# Side-chain replacements in a nanobody against a Streptomyces PE family protein

The starting design was a 124-residue nanobody (VHH) that set all three CDR loops against helices and adjoining loops of its target, a PE family protein from Streptomyces. All structures and outcomes here came from prediction, and none was measured. Numbering is sequential along each chain.

Target: MDATRADQQPLQGQLRPSGTDGIDQIQADIAAALRSTIVLPRYDEVLRLIDTLKGHLGPLVEQAKEHVQDHRPGEVAWYREHAQIDNAQIQLRSGPGDGLVSAARRLQSLARSVQQMLRQIHHEQGA

Starting design: QVQLQESGGGLVQAGGSLRLSCTTSGFTFSYYSMSWFRQAPGEEREFVGAINSLFGKTDYADSVKGRFTISRDNAKNTFYLQMNSLKTEDTAVYYCAKAKYLKISRSEEKYDYWGQGTQVTVSS

Here is the predicted structure of the unmutated complex.
């Protein structure tokens, strides 16, 4: 998966270019969450990004649950995929903690879980 | 209240082009596969093509491959069927459909919501 594929199409197009599909938006939100800065992000922005990423992660988990039915219990893939789903479900129910630092850590952890779930689903779709 | 509404059907001469639209509401479009099916009079409904709305991957029936193109606009919750080099055998009612899952399927039983259809008539 090429997460850095850039579309050079003009912003003034009448229809959205191919680079504005659903995965591009999810990856932009991941990049925003993982952006390294010297200045700490605003608390309200961190909370907004957490909600945005949970909005992505929930549906992705449901799609991943469908794919794990393609493996039999006892296979290595079965255990790996269930562990990834279990971790994502923990992330979905986790709160931001008690302040900016804990919220920022939760945001980063959540962003990495969305990335991992996208890779799992993309692999299972035979991209 | 999942809703699908096709538009853009009509009468066109063989060799011509037509673009169908499927406007959707009641669900987040980008997390599902979407498809076009068609049904000619006296025939069973047949698969035309589908798109994985998240990754943009497409699949087409052999009879339309190279002539038809599916695209989407996730922000408008709309997907399209561009039909080029139309033949009289493309005459049918065209339906858009939403799958329960992201995985593309050619089997109509994997689709849980359907539009009312739009007529495409290709004259010789």
């Amino acid at each position: 998966m090429d997460a850095t594929r850039a579309d050079q199409q003009p912003l003034q197009g009448q229809l959205r270019p191919s680079g504005t599909d659903g995965i591009d938006q999810i990856q932009a939100d991941i990049a925003a969450a993982l952006r390294s800065t010297i200045v700490l992000p605003r608390y309200d922005e961190v909370l907004r990004l957490i909600d945005t990423l949970k909005g992505h992660l929930g549906p992705l988990v449901e799609q991943a649950k469908e794919h794990v039915q393609d493996h039999r219990p006892g296979e290595v893939a079965w255990y790996r995929e269930h562990a990834q789903i279990d971790n994502a479900q923990i992330q979905l129910r986790s709160g931001p903690g008690d302040g900016l630092v804990s919220a920022a850590r939760r945001l980063q952890s959540l962003a990495r879980s969305v990335q991992q779930m996208l890779r799992q689903i993309h692999h299972e779709q035979g991209a | 209240q999942v809703q699908l509404q096709e538009s853009g059907g009509g009468l066109v001469q063989a060799g011509g082009s037509l673009r169908l639209s499927c406007t959707t509401s009641g669900f987040t479009f980008s997390y599902y596969s979407m498809s076009w099916f068609r049904q000619a009079p006296g025939e069973e409904r047949e698969f035309v093509g589908a798109i994985n709305s998240l990754f943009g991957k497409t699949d087409y029936a052999d009879s339309v491959k190279g002539r038809f193109t599916i695209s989407r606009d996730n922000a408008k919750n709309t997907f399209y069927l561009q039909m080029n080099s139309l033949k009289t055998e493309d005459t049918a009612v065209y339906y858009c459909a939403k799958a329960k899952y992201l995985k593309i399927s050619r089997s109509e039983e994997k689709y849980d919501y359907w539009g009312q259809g739009t007529q495409v008539t290709v004259s010789s």

In CDR1, Tyr31 lay against target Pro59 and Leu60 and hydrogen-bonded to His56 and, through its backbone, Gln63. In CDR2, Leu54 rested on target Gly22 and Ile23, Phe55 covered Ile23, Ile121 and His122, and Lys57 reached the Gly126 backbone. In CDR3, Tyr101 engaged target Glu66 and Leu102 engaged Gln63. Framework Arg72 formed a salt bridge with target Asp21.

## 1. Y31T/Y101Q

The Y31T/Y101Q mutant ranked far worse than the starting design. It exchanged the rings lying on target Pro59, Leu60 and Glu66 for smaller polar groups, and no reliable pose emerged. Lost packing surface was a plausible cause, although the two replacements were not separated.

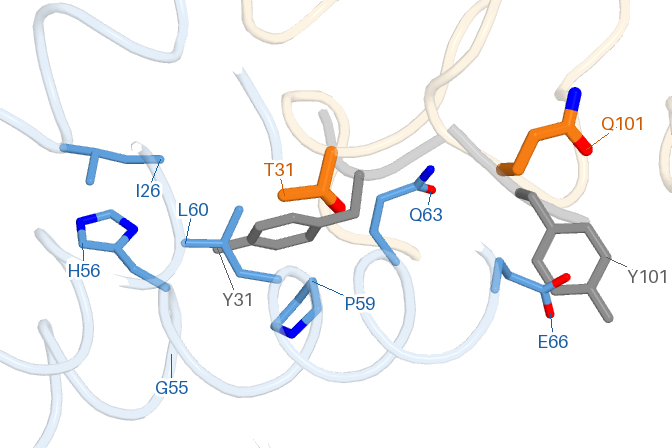
Y31T/Y101Q near target Pro59, Leu60 and Glu66, with old side chains gray, new ones orange and target residues blue. Each close-up shows one of several predicted models, with close polar atoms joined by dashes; the text follows the consensus of the predictions, so the two can differ.

## 2. Y31R/Y32W/L54V

The calculation strongly disfavored Y31R/Y32W/L54V. It put a charge where Tyr31 had met nonpolar target Pro59 and Leu60, enlarged a residue that only grazed Gln63, and shortened the side chain on Ile23. The nanobody could not be placed with confidence, and any of these changes might have been responsible.

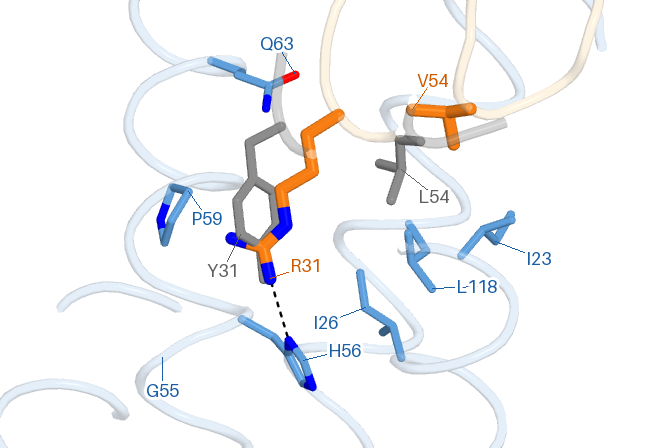
Y31R and L54V near target Ile23, His56 and Pro59.

## 3. L54N

L54N alone ranked far worse than the starting design. Leu54 had packed against target Gly22 and Ile23, with a hydrogen bond between its backbone and that of Ile23, whereas the mutant had no dependable pose. Asparagine is similar in size but polar, which suggested that this site needed a hydrophobic side chain.

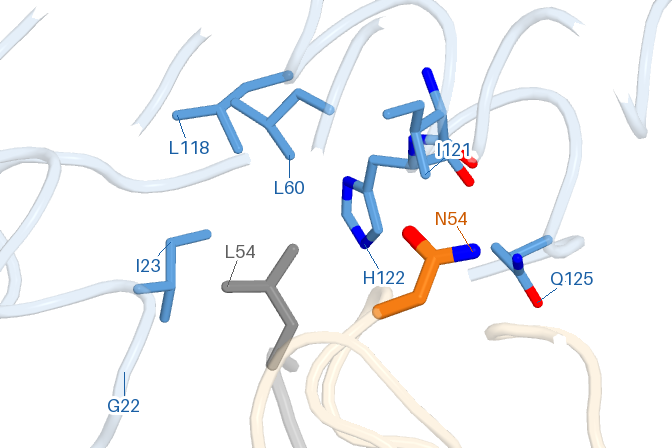
L54N, overlaid on the earlier pose, near target Gly22, Ile23 and Leu118.

## 4. Y31V/L102F

With Y31V/L102F, the modelled interface deteriorated sharply. Valine lacked the hydroxyl and reach that Tyr31 had offered target His56, Pro59 and Leu60, while phenylalanine added bulk where Leu102 had met Gln63. Without a trustworthy pose, lost packing could not be distinguished from crowding.

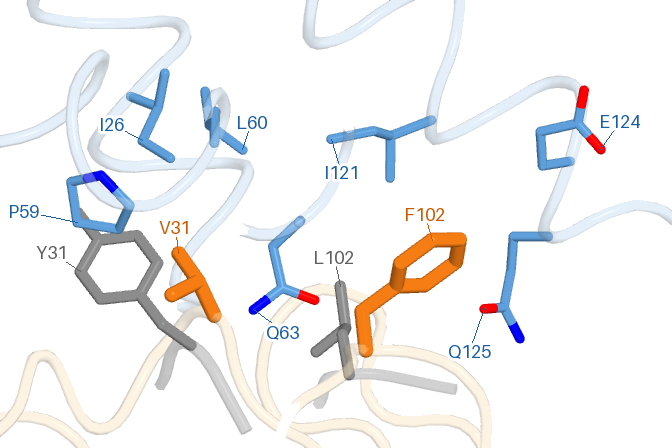
Y31V/L102F near target Pro59, Leu60, Gln63 and Ile121.

## 5. Y31L/K57R

Y31L/K57R was computed to be highly unfavorable, leaving the starting design as the best design so far. Leucine could not supply the side-chain hydrogen bond to target His56, and arginine enlarged the charged group that had met the Gly126 backbone. The placement was too uncertain to show which mattered.

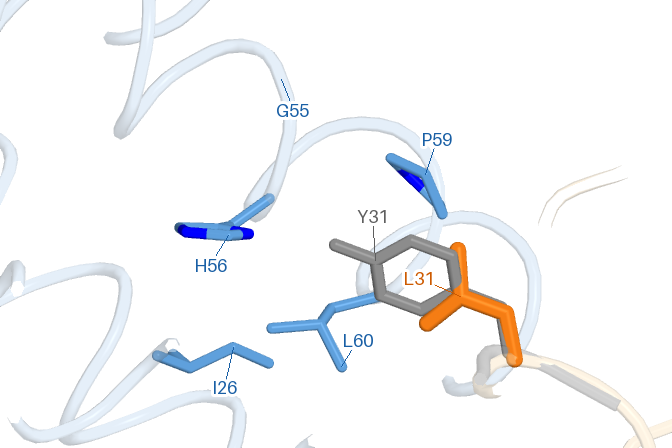
Y31L, overlaid on the earlier pose, near target His56, Pro59 and Leu60.

## 6. F29T/K103R

F29T/K103R ranked better and became the best design so far. In CDR3, Lys103 had only brushed target Asp70 and Gln125, whereas Arg103 lay against His67 and formed a salt bridge with Asp70. In CDR1, Phe29 had made no lasting contact, and Thr29 just reached target Pro17.

The pose shifted: Tyr31 gave up its hydrogen bonds and packed against target Gln63, the binder's Lys100 gained a backbone hydrogen bond to that glutamine, and Leu54 lost its backbone bond to target Ile23. Either replacement could have driven this rearrangement.

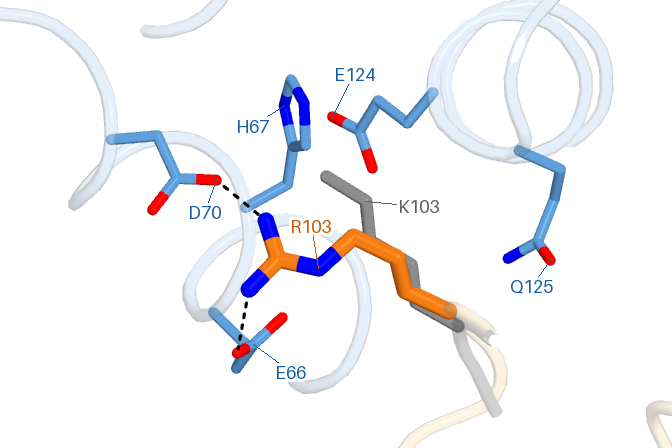
K103R near target His67 and Asp70, with the old binder overlaid on the new pose.

## 7. F55L/L102V

F55L/L102V ranked worse than the best design so far. Phe55 had covered target Ile121 and His122, but Leu55 retained only His122. Val102 preserved the contacts with target Gln63, and Leu54 reached Leu118 as the pose shifted. Loss of the broad aromatic ring therefore seemed the likelier cause, though it was not isolated.

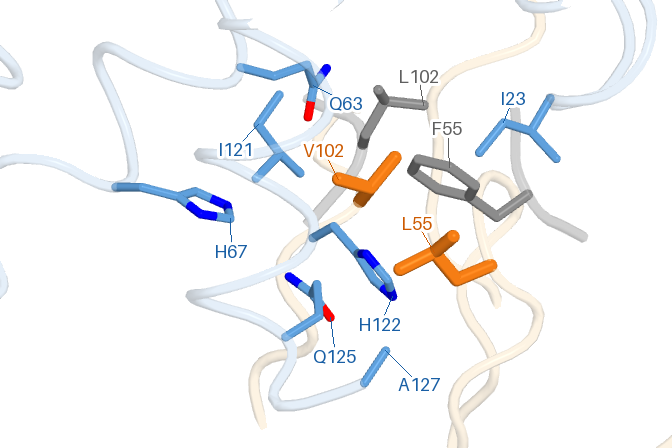
F55L/L102V near target Gln63, Ile121 and His122.

## 8. Y101L

Y101L left the ranking about the same and was not retained. Despite a shift in pose, leucine lay against target Glu66 as tyrosine had. This contact apparently required neither the ring nor its hydroxyl.

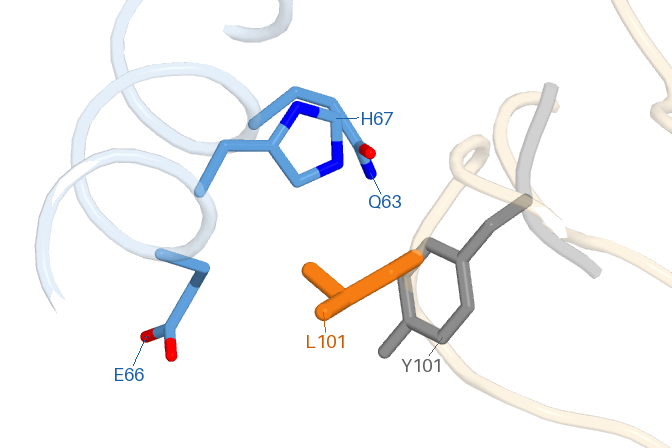
Y101L near target Gln63, Glu66 and His67.

## 9. Y32R/Y101H

The Y32R/Y101H mutant was strongly disfavored by the calculation. Tyr32 had made no persistent target contact, Tyr101 had rested on target Glu66, and the mutant gave no reliable pose. A disturbed CDR1 or poorer packing by the more polar histidine were both possible explanations.

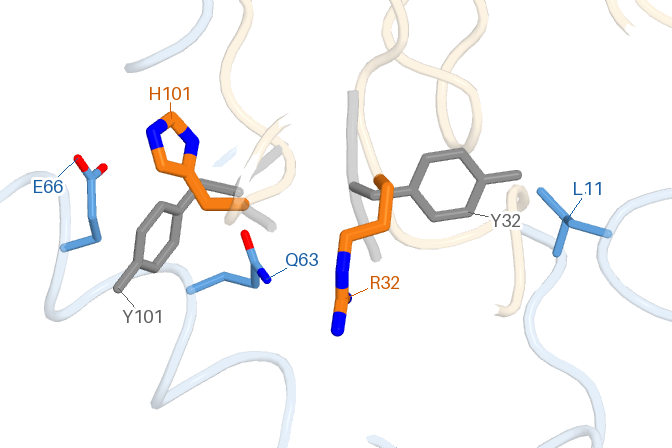
Y32R/Y101H, overlaid on the earlier pose, near target Leu11, Gln63 and Glu66.

## 10. F27E/S30T/L102Y

F27E/S30T/L102Y ranked far worse. Ser30 had packed against and hydrogen-bonded to target Asp21, whereas Thr30 merely grazed Ile26 in the shifted pose. Tyr102 kept its contacts with target Gln63, reached Ile121 and hydrogen-bonded to Glu124, and Arg103 gained a hydrogen bond to His67.

These gains may have been outweighed by the loss at Asp21. Binder position 27 had no steady contact before or after, but a charge in place of its ring might also have unsettled CDR1.

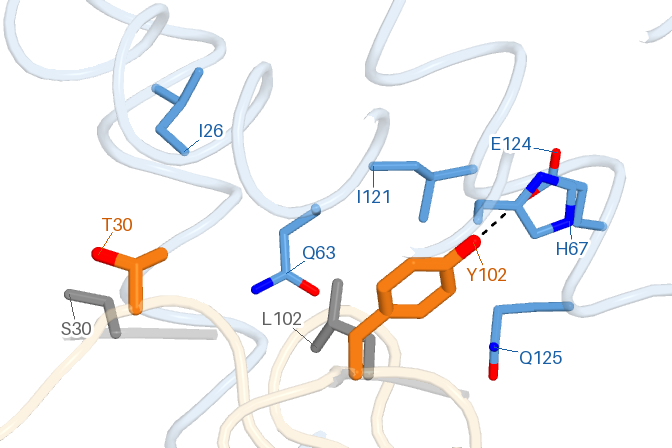
S30T and L102Y near target Ile26, Gln63 and Glu124, with the old binder overlaid on the new pose.

## 11. S30K

S30K was computed to be roughly neutral and was not carried forward. The pose shifted, and lysine stayed against target Asp21, exchanging serine's hydrogen bond for a salt bridge. Either polar partner appeared to suit this carboxylate.

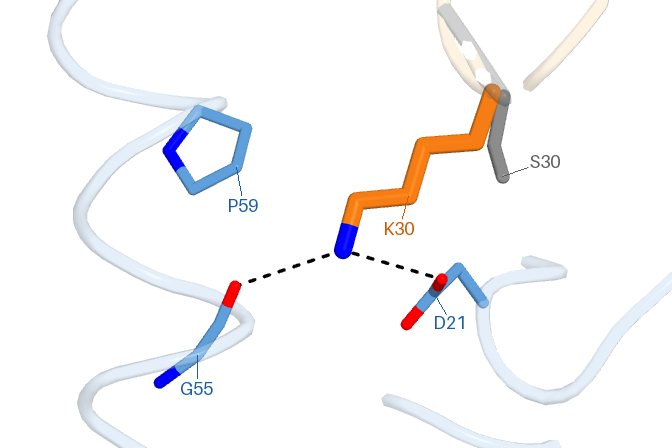
S30K near target Asp21, with the old binder overlaid on the new pose.

## 12. Y31L/Y101G

The modelled interface deteriorated with Y31L/Y101G. In a different pose, Leu31 kept target Pro59 and Leu60 but lost Gln63, and Gly101 scarcely reached Gln63 and Glu66. Glycine has no side chain to pack and loosens a loop, which may have contributed.

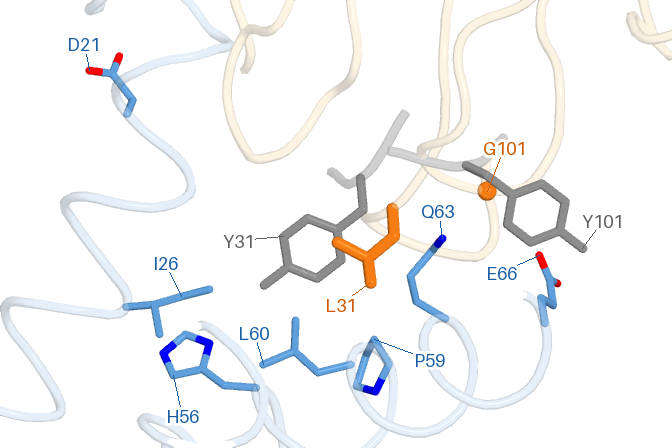
Y31L/Y101G near target Pro59, Leu60, Gln63 and Glu66.

## 13. Y32R

On its own, Y32R ranked worse. Neither side chain held a steady target contact, so the effect was probably indirect. The pose shifted around target Gln63: Lys100 lost its backbone hydrogen bond there, Tyr31 traded packing for a backbone bond, and Tyr101 gained packing. The penalty was smaller than in mutant 9, suggesting that Y101H had added to that loss.

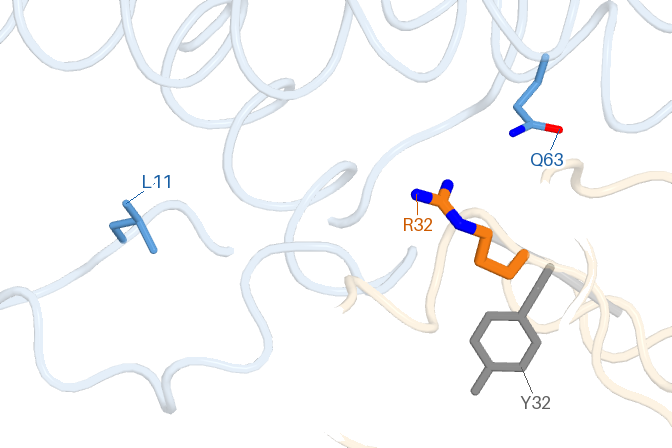
Y32R near target Leu11 and Gln63.

## 14. R103K

The reversion R103K ranked about level with the best design so far, so arginine stayed. Although the pose shifted, lysine kept both the packing on target His67 and the salt bridge with Asp70. Because this mutant differed from the start only by F29T, it pointed to that replacement as the main source of the gain in mutant 6, perhaps through a change in CDR1 shape.

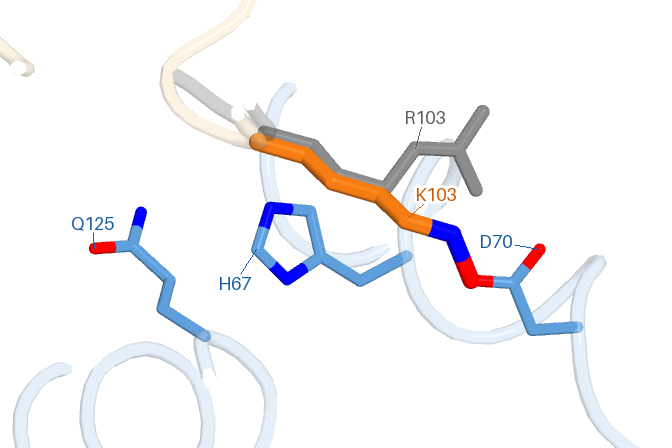
R103K near target His67 and Asp70, with the old binder overlaid on the new pose.

## 15. Y32D/L54Q/R103E

Y32D/L54Q/R103E was computed to be very unfavorable. Glutamate put a negative charge where Arg103 had paired with target Asp70, glutamine made the side chain on Ile23 polar, and aspartate replaced a CDR1 tyrosine that had no lasting contact. No dependable pose remained to tell these possible liabilities apart.

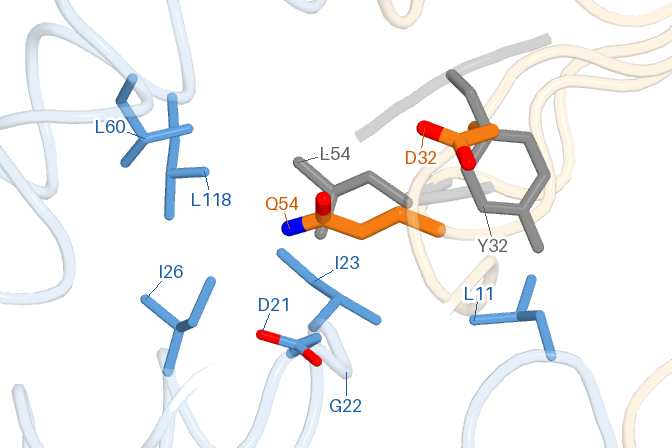
Y32D and L54Q, overlaid on the earlier pose, near target Leu11, Ile23 and Leu118.

## 16. M34L/K57R/Y101G

The calculation disfavored M34L/K57R/Y101G. Lys57 had only skimmed target Gln125 and Gly126, while Arg57 lay against Gln125 and hydrogen-bonded to the His122 backbone. However, Gly101 largely lost target Glu66, and Lys100 lost its backbone bond to Gln63 as the pose shifted. Binder position 34 made no stable contact either way. As in mutant 12, the glycine was a plausible but unproven cause.

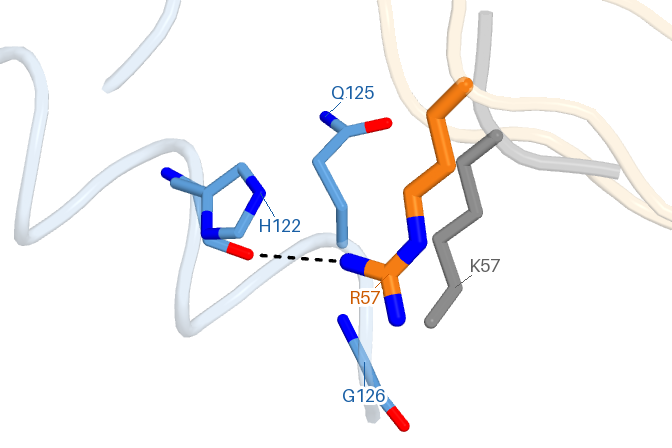
K57R near target His122, Gln125 and Gly126.

## 17. T28Q/Y31L/A99G

T28Q/Y31L/A99G was favored by the calculation and became the best design so far. The pose shifted, yet Leu31 covered target Pro59, Leu60 and Gln63 just as tyrosine had. Gln28 lost threonine's faint contact with target Pro17, and position 99 in CDR3 still had no steady partner, so the contacts did not explain the gain. Since Y31L had also appeared in two disfavored mutants, the accompanying residues probably mattered.

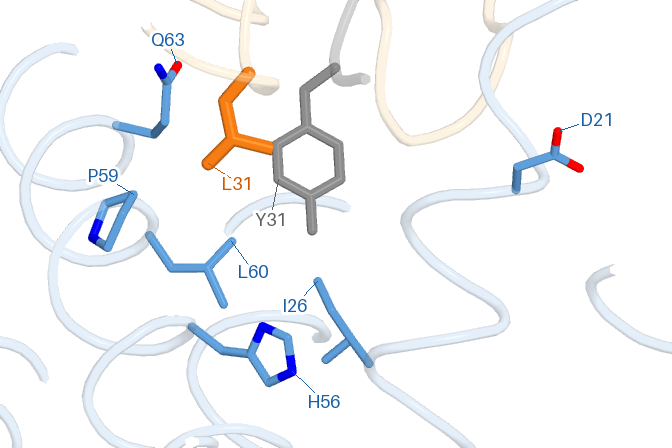
Y31L near target Pro59, Leu60 and Gln63.

## 18. L54W

With L54W the modelled interface improved, and the replacement was kept. Leu54 had rested on target Ile23 alone, whereas Trp54, in a different pose, spanned Ile23, Ile26, Leu60 and Leu118. The large indole ring appeared to cover a hydrophobic patch that leucine only partly reached, consistent with the poor ranking of mutants carrying valine, asparagine or glutamine here.

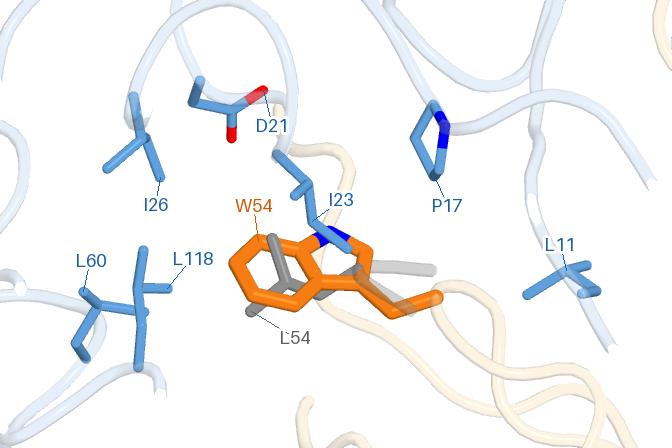
L54W near target Ile23, Ile26, Leu60 and Leu118.

## The final design and the target's preferences

The best design overall was mutant 18, which carried T28Q/F29T/Y31L/L54W/A99G/K103R. It ranked far better than the start, and its interface was predicted with confidence.

Final design: QVQLQESGGGLVQAGGSLRLSCTTSGFQTSLYSMSWFRQAPGEEREFVGAINSWFGKTDYADSVKGRFTISRDNAKNTFYLQMNSLKTEDTAVYYCAKGKYLRISRSEEKYDYWGQGTQVTVSS

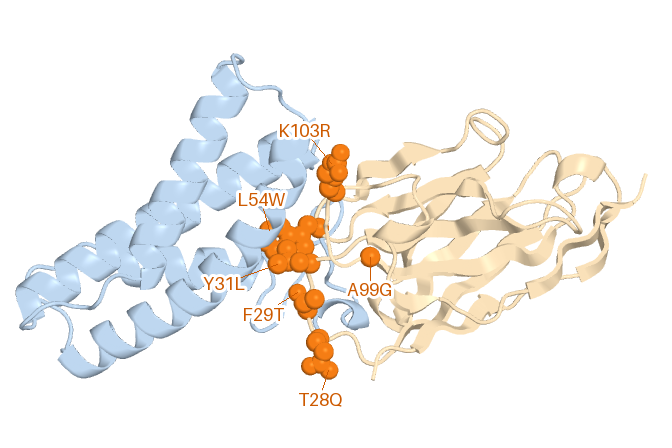
The final complex, with the target pale blue, the binder pale orange and side chains that differ from the start as orange spheres.

The predictions favored a hydrophobic center built on CDR2. Tryptophan at binder position 54 covered target Ile23, Ile26, Leu60 and Leu118, and phenylalanine at 55 extended the contact over Ile121, His122 and Gln125. In CDR1, position 31 accommodated tyrosine or, in some combinations, leucine against target Pro59 and Gln63.

Around this center, the calculation favored matched polar groups. Small hydroxyl-bearing residues at binder positions 29 and 30 hydrogen-bonded to target Asp21, with lysine also tolerated at 30. The CDR3 backbone at 100 and 102 bonded to target Gln63, while tyrosine or leucine at 101 packed against Glu66. Position 103 suited either arginine or lysine facing target Asp70, and in the final design the binder's Arg103 and Lys110 both paired with Glu66.

The clearest changes to avoid, each disfavored on its own, were polar asparagine at binder position 54 and arginine at 32. Glycine or histidine at 101, a smaller residue at 55, threonine, valine or arginine at 31, and acidic residues at 27, 32 or 103 appeared only in disfavored combinations, so the predictions argued against them less firmly.